# Designing a small helical binder for an archaeal nucleotidase

How does a small protein grip a surface where greasy side chains, charges and exposed backbone lie side by side? Covering nonpolar groups is favorable, but burying a polar group without giving it a partner is costly. The site considered here, a mixture of helices and loops on a 5'-deoxynucleotidase from Sulfolobaceae, poses both problems at once.

Target sequence: MKLERLLEGAKNLVRTGWMQNGIPSAMGETVASHSFEASILAYVLATELKRKGIEINPEHSALIALFHDAGETLLGDLPKWATSRINKRDAEVEAFDELGIGKELFLELKDLNTNEAKVAKLSDRLSTYLQGLRYKRIGFNVDEIISSYAEEIDKLLSIEPLNQIRELVTRIMNSLNKLNPK

The starting binder has 69 residues and meets the target through two helices and the loop between them.

Starting sequence: HEELRRAFREFREHNEQLLESVLERAKDEEFREEARERYREQFEKGKQTLFEYYRNQKGVSDEELAAVE

Modelled complex:
């Protein structure tokens, strides 16, 4: 297990998607920062589903979200348009094998068959949407990215059981959006 | 404007490394050409976002922006 590589990588690696879109590295969101937020969101969203009677473990969902990007500490990121041609999943699986931790959590997320994985995926997308709003608040024109993630979130919220927390997710999205000057 | 020059250099270097990573994994020549085209498109969009930020939030002039390239 390459624990130090994971911890140092996550805390220092800026998410490549933001750098690709012109966000300076000095203002870039780290993998650790994103993973923390996604994990907290997964716990909160899964707890609400559990309160509504859905079979779900909020702690497990948070753990899936916490580890979802750990492979990036070894692999780096690839552009979304290249993933089907490069078989990004196999490269990420190999990175998790090399890390020695989080592979089964990553596979559960990619298979998207458990309620915990569905919440973790929604929380990952929601975290990136919120970060886009923060960049917009400080003056970056990232509206295309924000809109793209809003569409993905809406699609996820059409799937059982995620459809049952649409109101909560909408409140979260609107709460931070109210802090933007527009 | 030294902050802008550093930010643009880092942006360019990061995108070049990303393209190299894609090309190392791409064996099909048609895909390799698509990768170069998408890289150029993404690079121009990202540059525009970066330059607009410095123009609008840091007061960098159009002449200074042109000089960074």
């Amino acid at each position: 297990m390459k624990l130090e590589r994971l911890l140092e990588g996550a805390k220092n690696l800026v998410r490549t998607g933001w750098m690709q879109n012109g966000i300076p590295s000095a203002m870039g969101e780290t993998v650790a920062s994103h993973s923390f937020e996604a994990s907290i969101l997964a716990y909160v969203l899964a707890t609400e589903l559990k309160r509504k009677g859905i079979e779900i473990n909020p702690e497990h969902s948070a753990l899936i979200a916490l580890f979802h990007d750990a492979g990036e500490t070894l692999l780096g990121d690839l552009p979304k348009w290249a993933t089907s041609r490069i078989n990004k999943r196999d490269a990420e699986v190999e990175a998790f094998d090399e890390l020695g931790i989080g592979k089964e959590l990553f596979l559960e997320l990619k298979d998207l068959n458990t309620n915990e994985a569905k919440v973790a995926k929604l929380s990952d997308r929601l975290s990136t949407y919120l970060q886009g709003l923060r960049y917009k608040r400080i003056g970056f024109n990232v509206d295309e990215i924000i809109s793209s993630y809003a569409e993905e979130i809406d699609k996820l919220l059409s799937i059982e059981p995620l459809n049952q927390i649409r109101e909560l997710v909408t409140r979260i999205m609107n709460s931070l959006n109210k802090l933007n000057p527009k | 404007h030294e902050e802008l020059r550093r930010a643009f250099r880092e942006f360019r270097e990061h995108n070049e490394q990303l393209l190299e990573s894609v090309l190392e994994r791409a064996k099909d020549e048609e895909f390799r050409e698509e990768a170069r085209e998408r890289y150029r498109e993404q690079f121009e969009k990202g540059k525009q976002t970066l330059f607009e930020y410095y123009r609008n939030q840091k007061g960098v002039s159009d002449e200074e922006l042109a000089a960074v390239e």

All structures and binding effects here are computed, and would need experiments to confirm them. Each trial makes its replacements in the best design so far and is compared with that design.

## 1. A35L + E52P

This pair is predicted to impair binding. On the binder's second helix, Leu35 reaches the target's Ala82 as well as Trp81, but binder Phe31 loses both, so the larger side chain may be crowding its neighbor. Pro52 makes no lasting contact and could distort the helix. Neither replacement is kept.

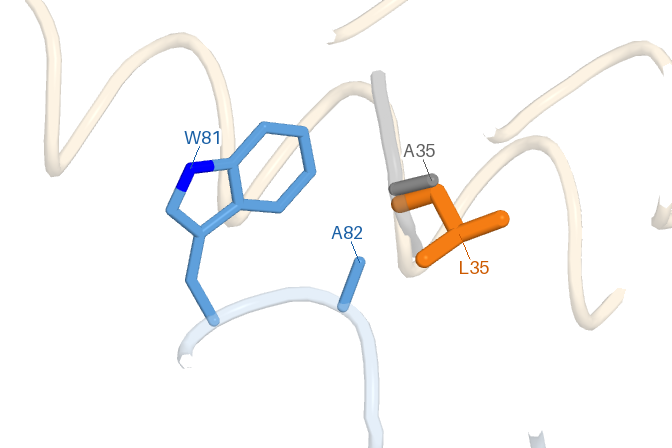
A35L beside target Trp81 and Ala82, with the old side chain gray, the new one orange and target residues blue, as in all the close-ups. Dashes in these pictures mark polar contacts in a single prediction; the text counts only contacts that most of the models share.

## 2. Q42E + L50M

Predicted affinity increases, and both replacements carry forward. In the second helix, Gln42 was hydrogen-bonded to the target's Gln20 backbone and Asn21; Glu42 lies against target Trp81 instead. Met50 covers target Gly22 and Pro24 as leucine did, while binder Tyr54 gains contact with Pro24. Flexible methionine may fit this patch more easily, but with hydrogen bonds lost, the contacts offer no clear explanation.

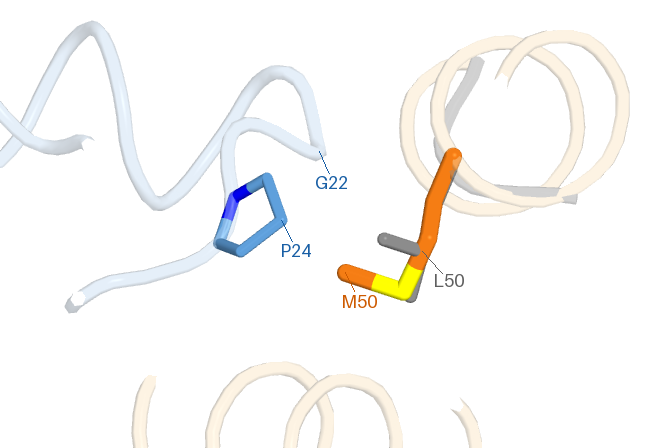
L50M next to target Gly22 and Pro24.

## 3. S21N + Y39N

The variant scores above the best design so far and takes its place. Ser21, in the binder's first helix, only grazed target Asp77 and Leu78. Asn21 hydrogen-bonds to the Asp77 backbone, plausibly because its amide reaches farther than a serine hydroxyl. On the second helix, Asn39 settles against target Trp81, which tyrosine hardly met. Either change could account for the gain.

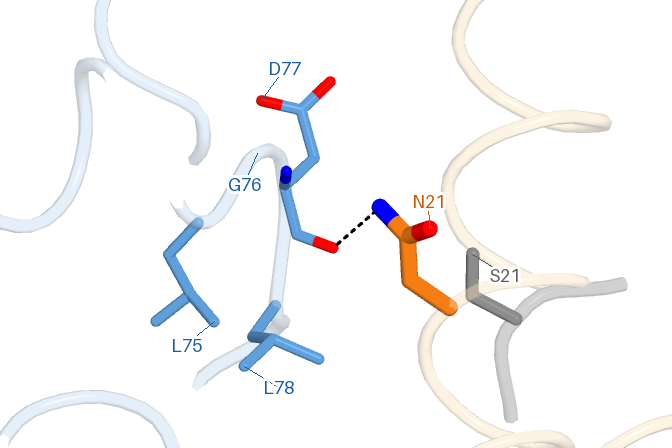
S21N alongside the target's Leu75, Gly76, Asp77 and Leu78.

## 4. N21Y + Y53R

Predicted affinity decreases sharply, and the pair is dropped. No reliable bound arrangement emerges, so only the old contacts can guide us. Tyr21 removes the binder amide that bonded to the target's backbone. Arg53 puts a charge where the binder's tyrosine ring covered target Met27, Gly139 and Phe140, a largely nonpolar patch.

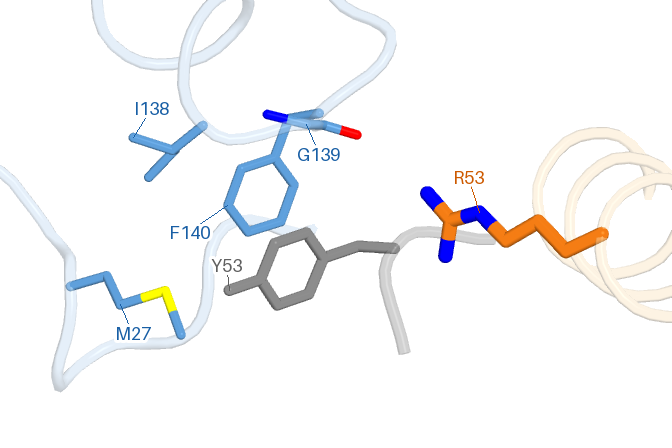
Y53R laid onto the earlier design's pose, near target Met27, Ile138, Gly139 and Phe140.

## 5. F11V + D28S

These replacements are predicted to impair binding severely, leaving the binder's placement uncertain, and are discarded. Phe11 on its first helix rested against target Gln20 and Gly22. Glycine has no side chain, so a broad ring can lie close to it, whereas valine may fall short. In the binder's loop, Ser28 lacks the charge that paired Asp28 with target Arg85.

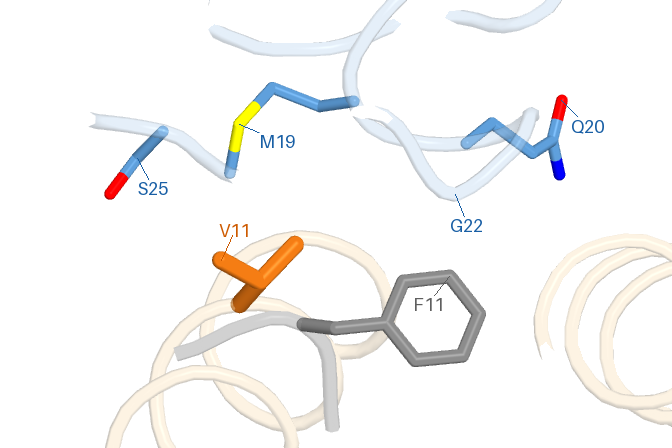
F11V superimposed on the earlier pose, with target Met19, Gln20, Gly22 and Ser25.

## 6. A7I + K27F

The design scores far below the best so far and is set aside, with no dependable model of the complex. Binder Ala7 sat against target Pro24, where branched isoleucine may not fit. Lys27, in the binder's loop, hydrogen-bonded to the backbone of target Ser84 and Arg85 and lay along Arg85, Ile86 and Asn87. A rigid ring may suit that polar edge poorly.

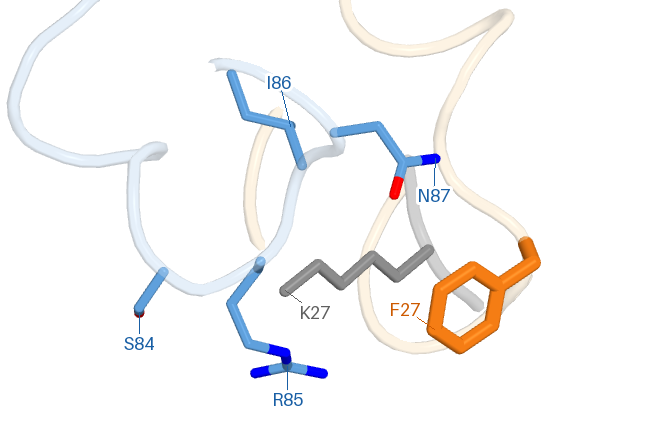
K27F placed on the earlier pose, beside target Ser84, Arg85, Ile86 and Asn87.

## 7. R25L + F31Q

Predicted affinity falls, so the binder keeps Arg25 and Phe31. Arg25, at the end of the first helix, touched target Leu78 and Ala91 and shared a backbone hydrogen bond with Asn87. Leucine retains Leu78 and adds Ile86 but loses the other two. Gln31 merely brushes target Arg85, where phenylalanine also covered Trp81 and Ala82, so lost nonpolar packing is a likely contributor.

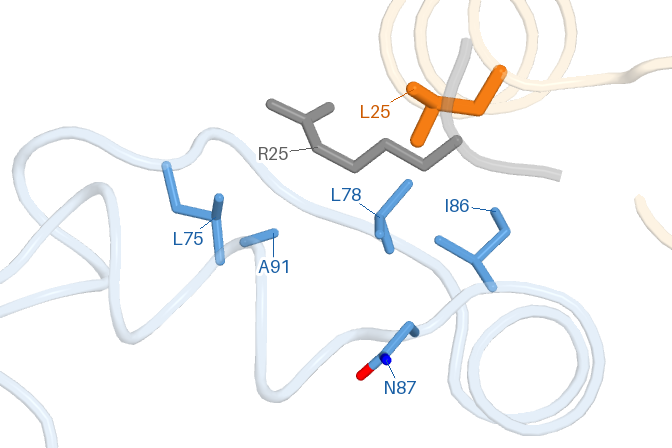
R25L among target Leu75, Leu78, Ile86, Asn87 and Ala91.

## 8. A7P + E10Q

This combination is predicted to weaken binding and is not kept. Binder Gln10 preserves glutamate's hydrogen bond to target Ser25, though without the charge. Pro7 has much less contact with target Pro24 than alanine had. Proline also lacks the backbone NH that helices rely on, so it may unsettle the first helix.

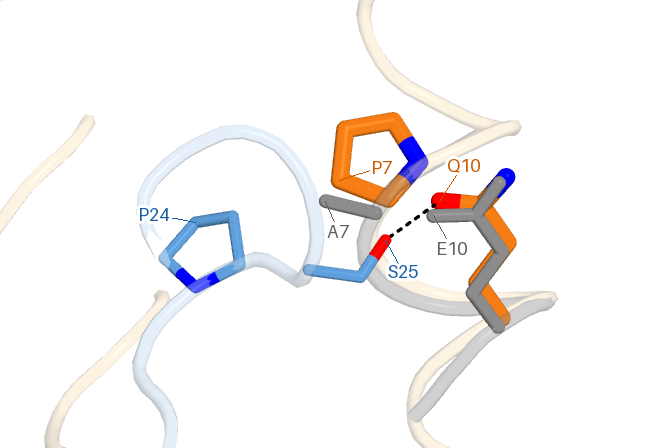
E10Q and A7P facing target Pro24 and Ser25.

## 9. E2P + H14F

Predicted affinity rises, making this the best design so far. Binder His14 touched target Met19, Gln20 and Asp77, with a hydrogen bond to Asp77. Phe14 gives up that bond but keeps all three neighbors and adds Thr16, while binder Leu18 picks up target Leu78. A larger, less polar ring plausibly fills this space better. Position 2 has no stable target contact before or after, although proline is easily accommodated at a helix's start and could contribute indirectly.

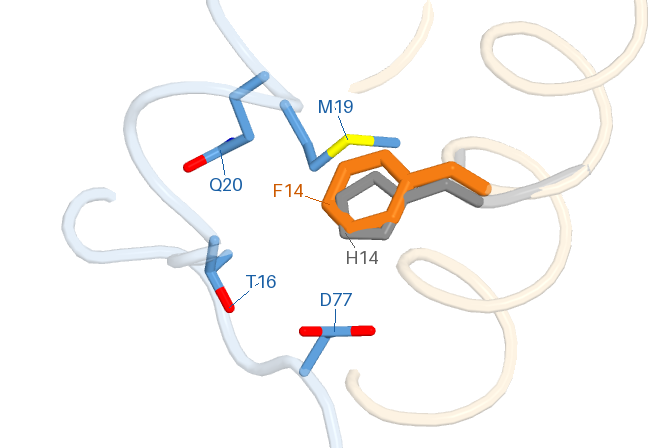
H14F amid target Thr16, Met19, Gln20 and Asp77.

## 10. E10L + F11V

A large decrease in predicted affinity rules out this pair, and the binder cannot be placed with confidence. Leu10 cannot make glutamate's hydrogen bond to target Ser25, and Val11 removes the ring over target Gly22. Both trials containing F11V fare very poorly, which points to Phe11 as important, although each includes another replacement.

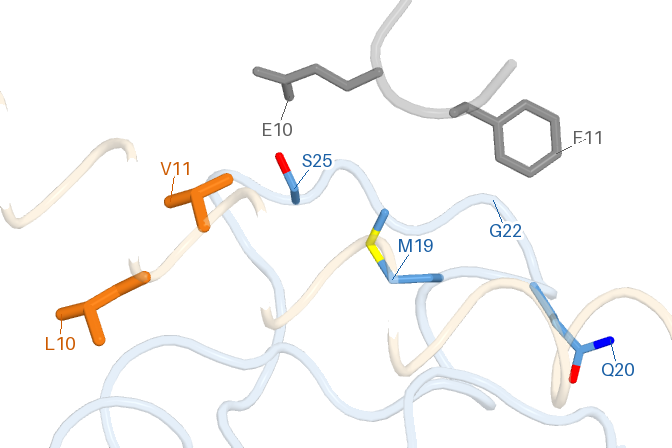
F11V and E10L overlaid on the earlier pose, near target Met19, Gln20, Gly22 and Ser25.

## 11. F14Y + E34Y

The two tyrosines score below the best design so far and are dropped. Binder Tyr14 gains hydrogen bonds to target Thr16 and Asp77 but loses Gln20. On the second helix, Tyr34 trades a salt bridge with target Arg85 for contact with Trp81, and binder Lys27 also lets go of Arg85. New hydrogen bonds must displace water, and may not repay these losses.

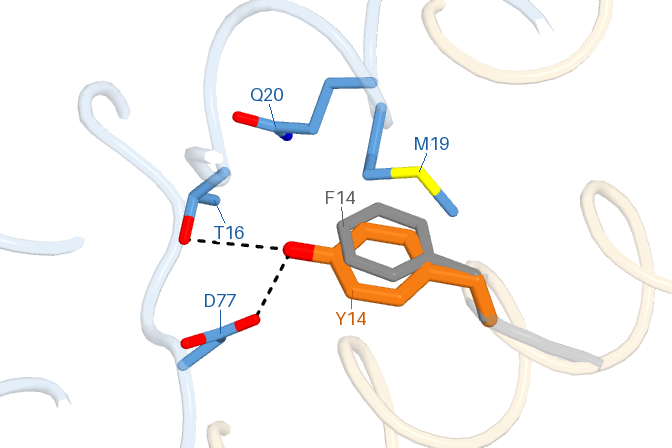
F14Y with target Thr16, Met19, Gln20 and Asp77.

## 12. F14I + E30D

Predicted affinity decreases, and neither replacement stays. Binder Ile14 holds on to target Thr16 and Met19 but misses Gln20 and Asp77, and binder Asn21 loses its backbone partner. Position 30 only skims target Arg85 with either acid. The likelier cause is therefore position 14, where being hydrophobic seems insufficient without the ring's reach.

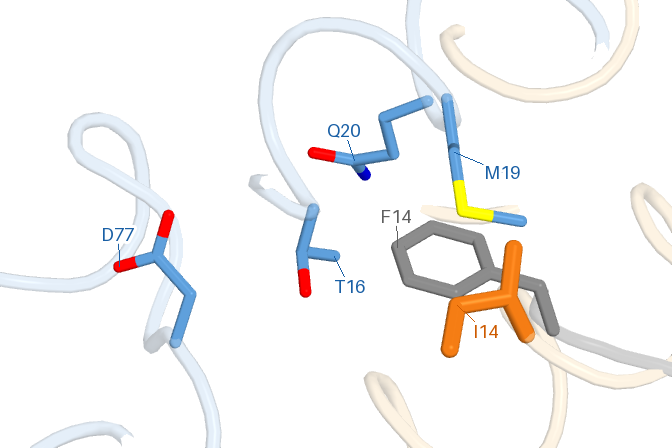
F14I near target Thr16, Met19, Gln20 and Asp77.

## 13. R38K + E42Q

Predicted binding is essentially unchanged, so the best design so far stands. Binder Lys38 lies against target Trp81 as arginine did; both offer a long chain and a positive charge to the aromatic ring. Gln42 makes only glancing contact with target Gln20, Asn21 and Trp81. Both positions appear to tolerate conservative swaps, unless two effects cancel.

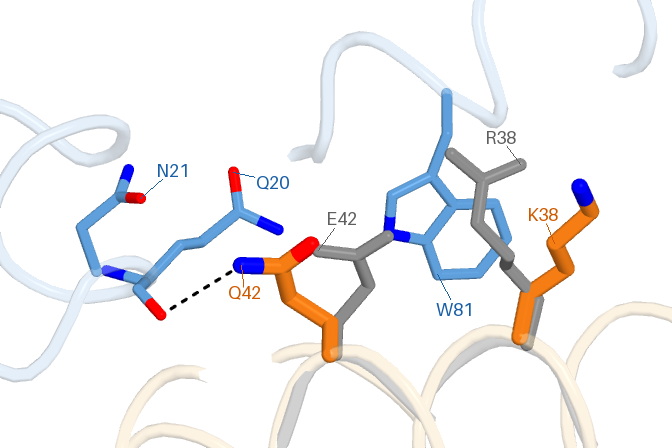
E42Q and R38K around target Gln20, Asn21 and Trp81.

## 14. F14K + A26Y

This variant is predicted to impair binding and is rejected. Binder Lys14 touches only target Met19, forming no salt bridge with the nearby Asp77, so it seems to sacrifice packing for no electrostatic return. In the binder's loop, Tyr26 loses even alanine's faint contact with target Arg85 and Ile86.

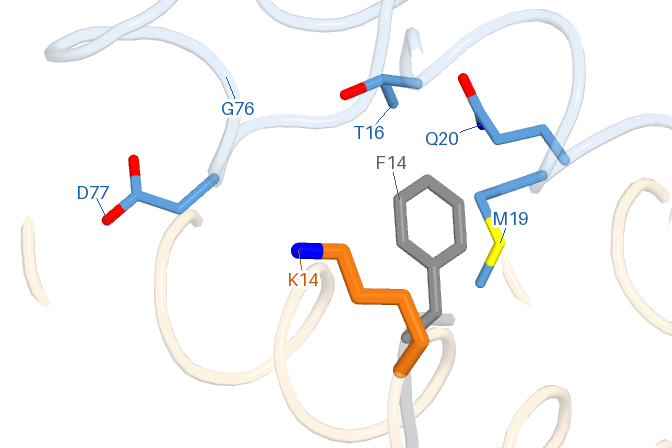
F14K beside target Thr16, Met19, Gln20, Gly76 and Asp77.

## 15. A26G + E34D

The pair scores below the best design so far and goes no further. Binder Asp34 still forms the salt bridge to target Arg85, but binder Arg38 now sits near that like charge. Gly26 has no lasting target contact, and binder residues 25 and 27 lose their backbone bonds to target Asn87 and Arg85. Glycine may loosen the loop, or the shorter acid may shift Arg85.

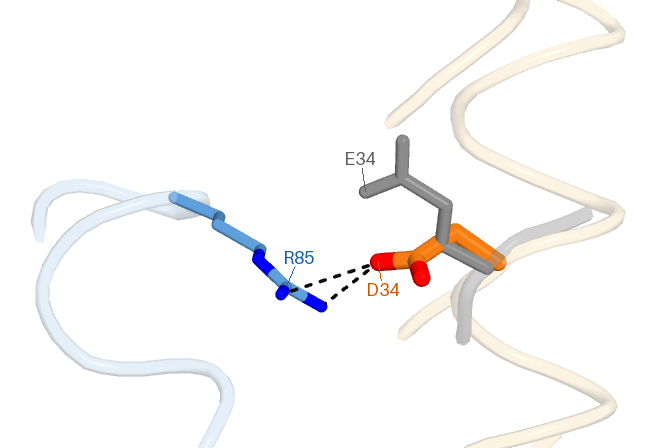
E34D opposite target Arg85.

## 16. F14V + D28A

Predicted affinity drops, and both replacements are discarded. Like isoleucine, binder Val14 reaches target Thr16 and Met19 but not Gln20 or Asp77, and binder Leu18 loses target Leu78. Ala28 removes a salt bridge to target Arg85. Lost packing and lost charge pairing are both plausible causes.

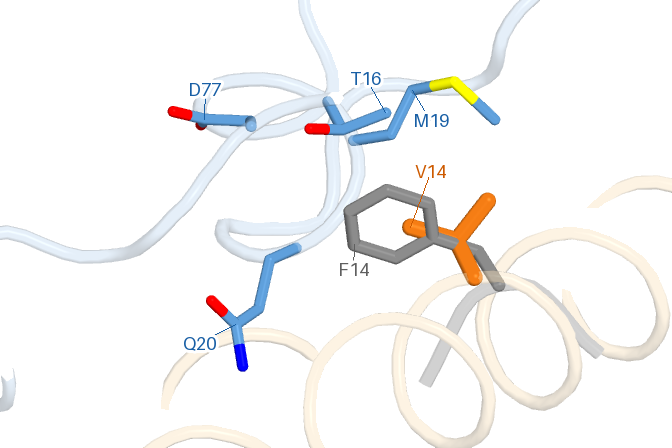
F14V in front of target Thr16, Met19, Gln20 and Asp77.

## 17. N21S + R38K

These replacements are predicted to impair binding and are not adopted. Binder Ser21 loses the hydrogen bond to the target's Asp77 backbone and only grazes Leu78, while binder Lys38 keeps its contact with target Trp81. Since R38K was part of a neutral pair in trial 13, losing the asparagine is the more probable cause.

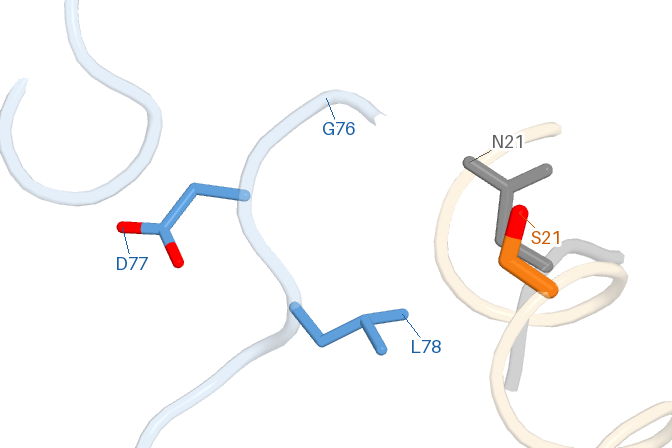
N21S next to target Gly76, Asp77 and Leu78.

## What this target wants

The best design overall comes from trial 9. It carries E2P + H14F + S21N + Y39N + Q42E + L50M, has a confidently modelled interface and scores far above the start in predicted binding.

Final sequence: HPELRRAFREFREFNEQLLENVLERAKDEEFREEARERNREEFEKGKQTMFEYYRNQKGVSDEELAAVE

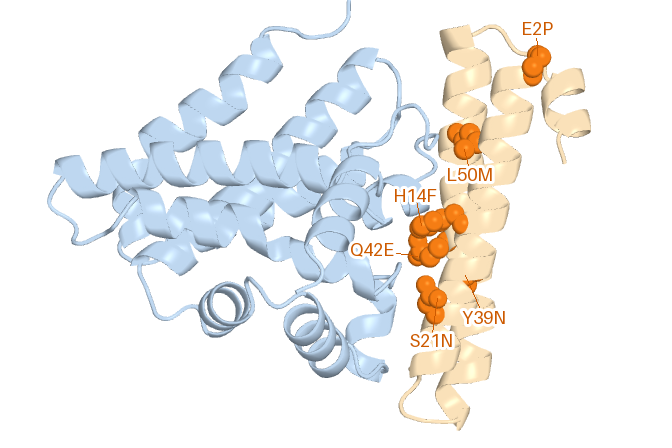
The final complex, with the target pale blue, the binder pale orange and side chains that differ from the start as orange spheres.

Replacements came in pairs, so preferences at single positions are inferences. On the binder's first helix, the predictions favor phenylalanine at 11, over target Gly22, and at 14, spanning target Thr16, Met19, Gln20 and Asp77. They also favor a small residue at 7 against target Pro24, a hydrogen-bonding one at 10 for target Ser25, and asparagine at 21 for the target's Asp77 backbone. Binder Leu18 and Val22, never varied, supply nonpolar packing around target Pro79.

Around the loop, the favored design keeps Arg25 and Lys27 along the target's backbone, with Asp28 and Glu34 pairing with target Arg85. On the second helix, Phe31 and residues 35, 38, 39 and 42 surround target Trp81, with some apparent latitude at 38 and 42. Binder Met50 and Tyr54 cover target Pro24, and Tyr53 covers target Met27, Gly139 and Phe140.

The predictions argue against swapping the interface rings for smaller or more polar side chains, removing the acids facing target Arg85, disturbing the binder's loop, and placing proline beyond a helix's first turn.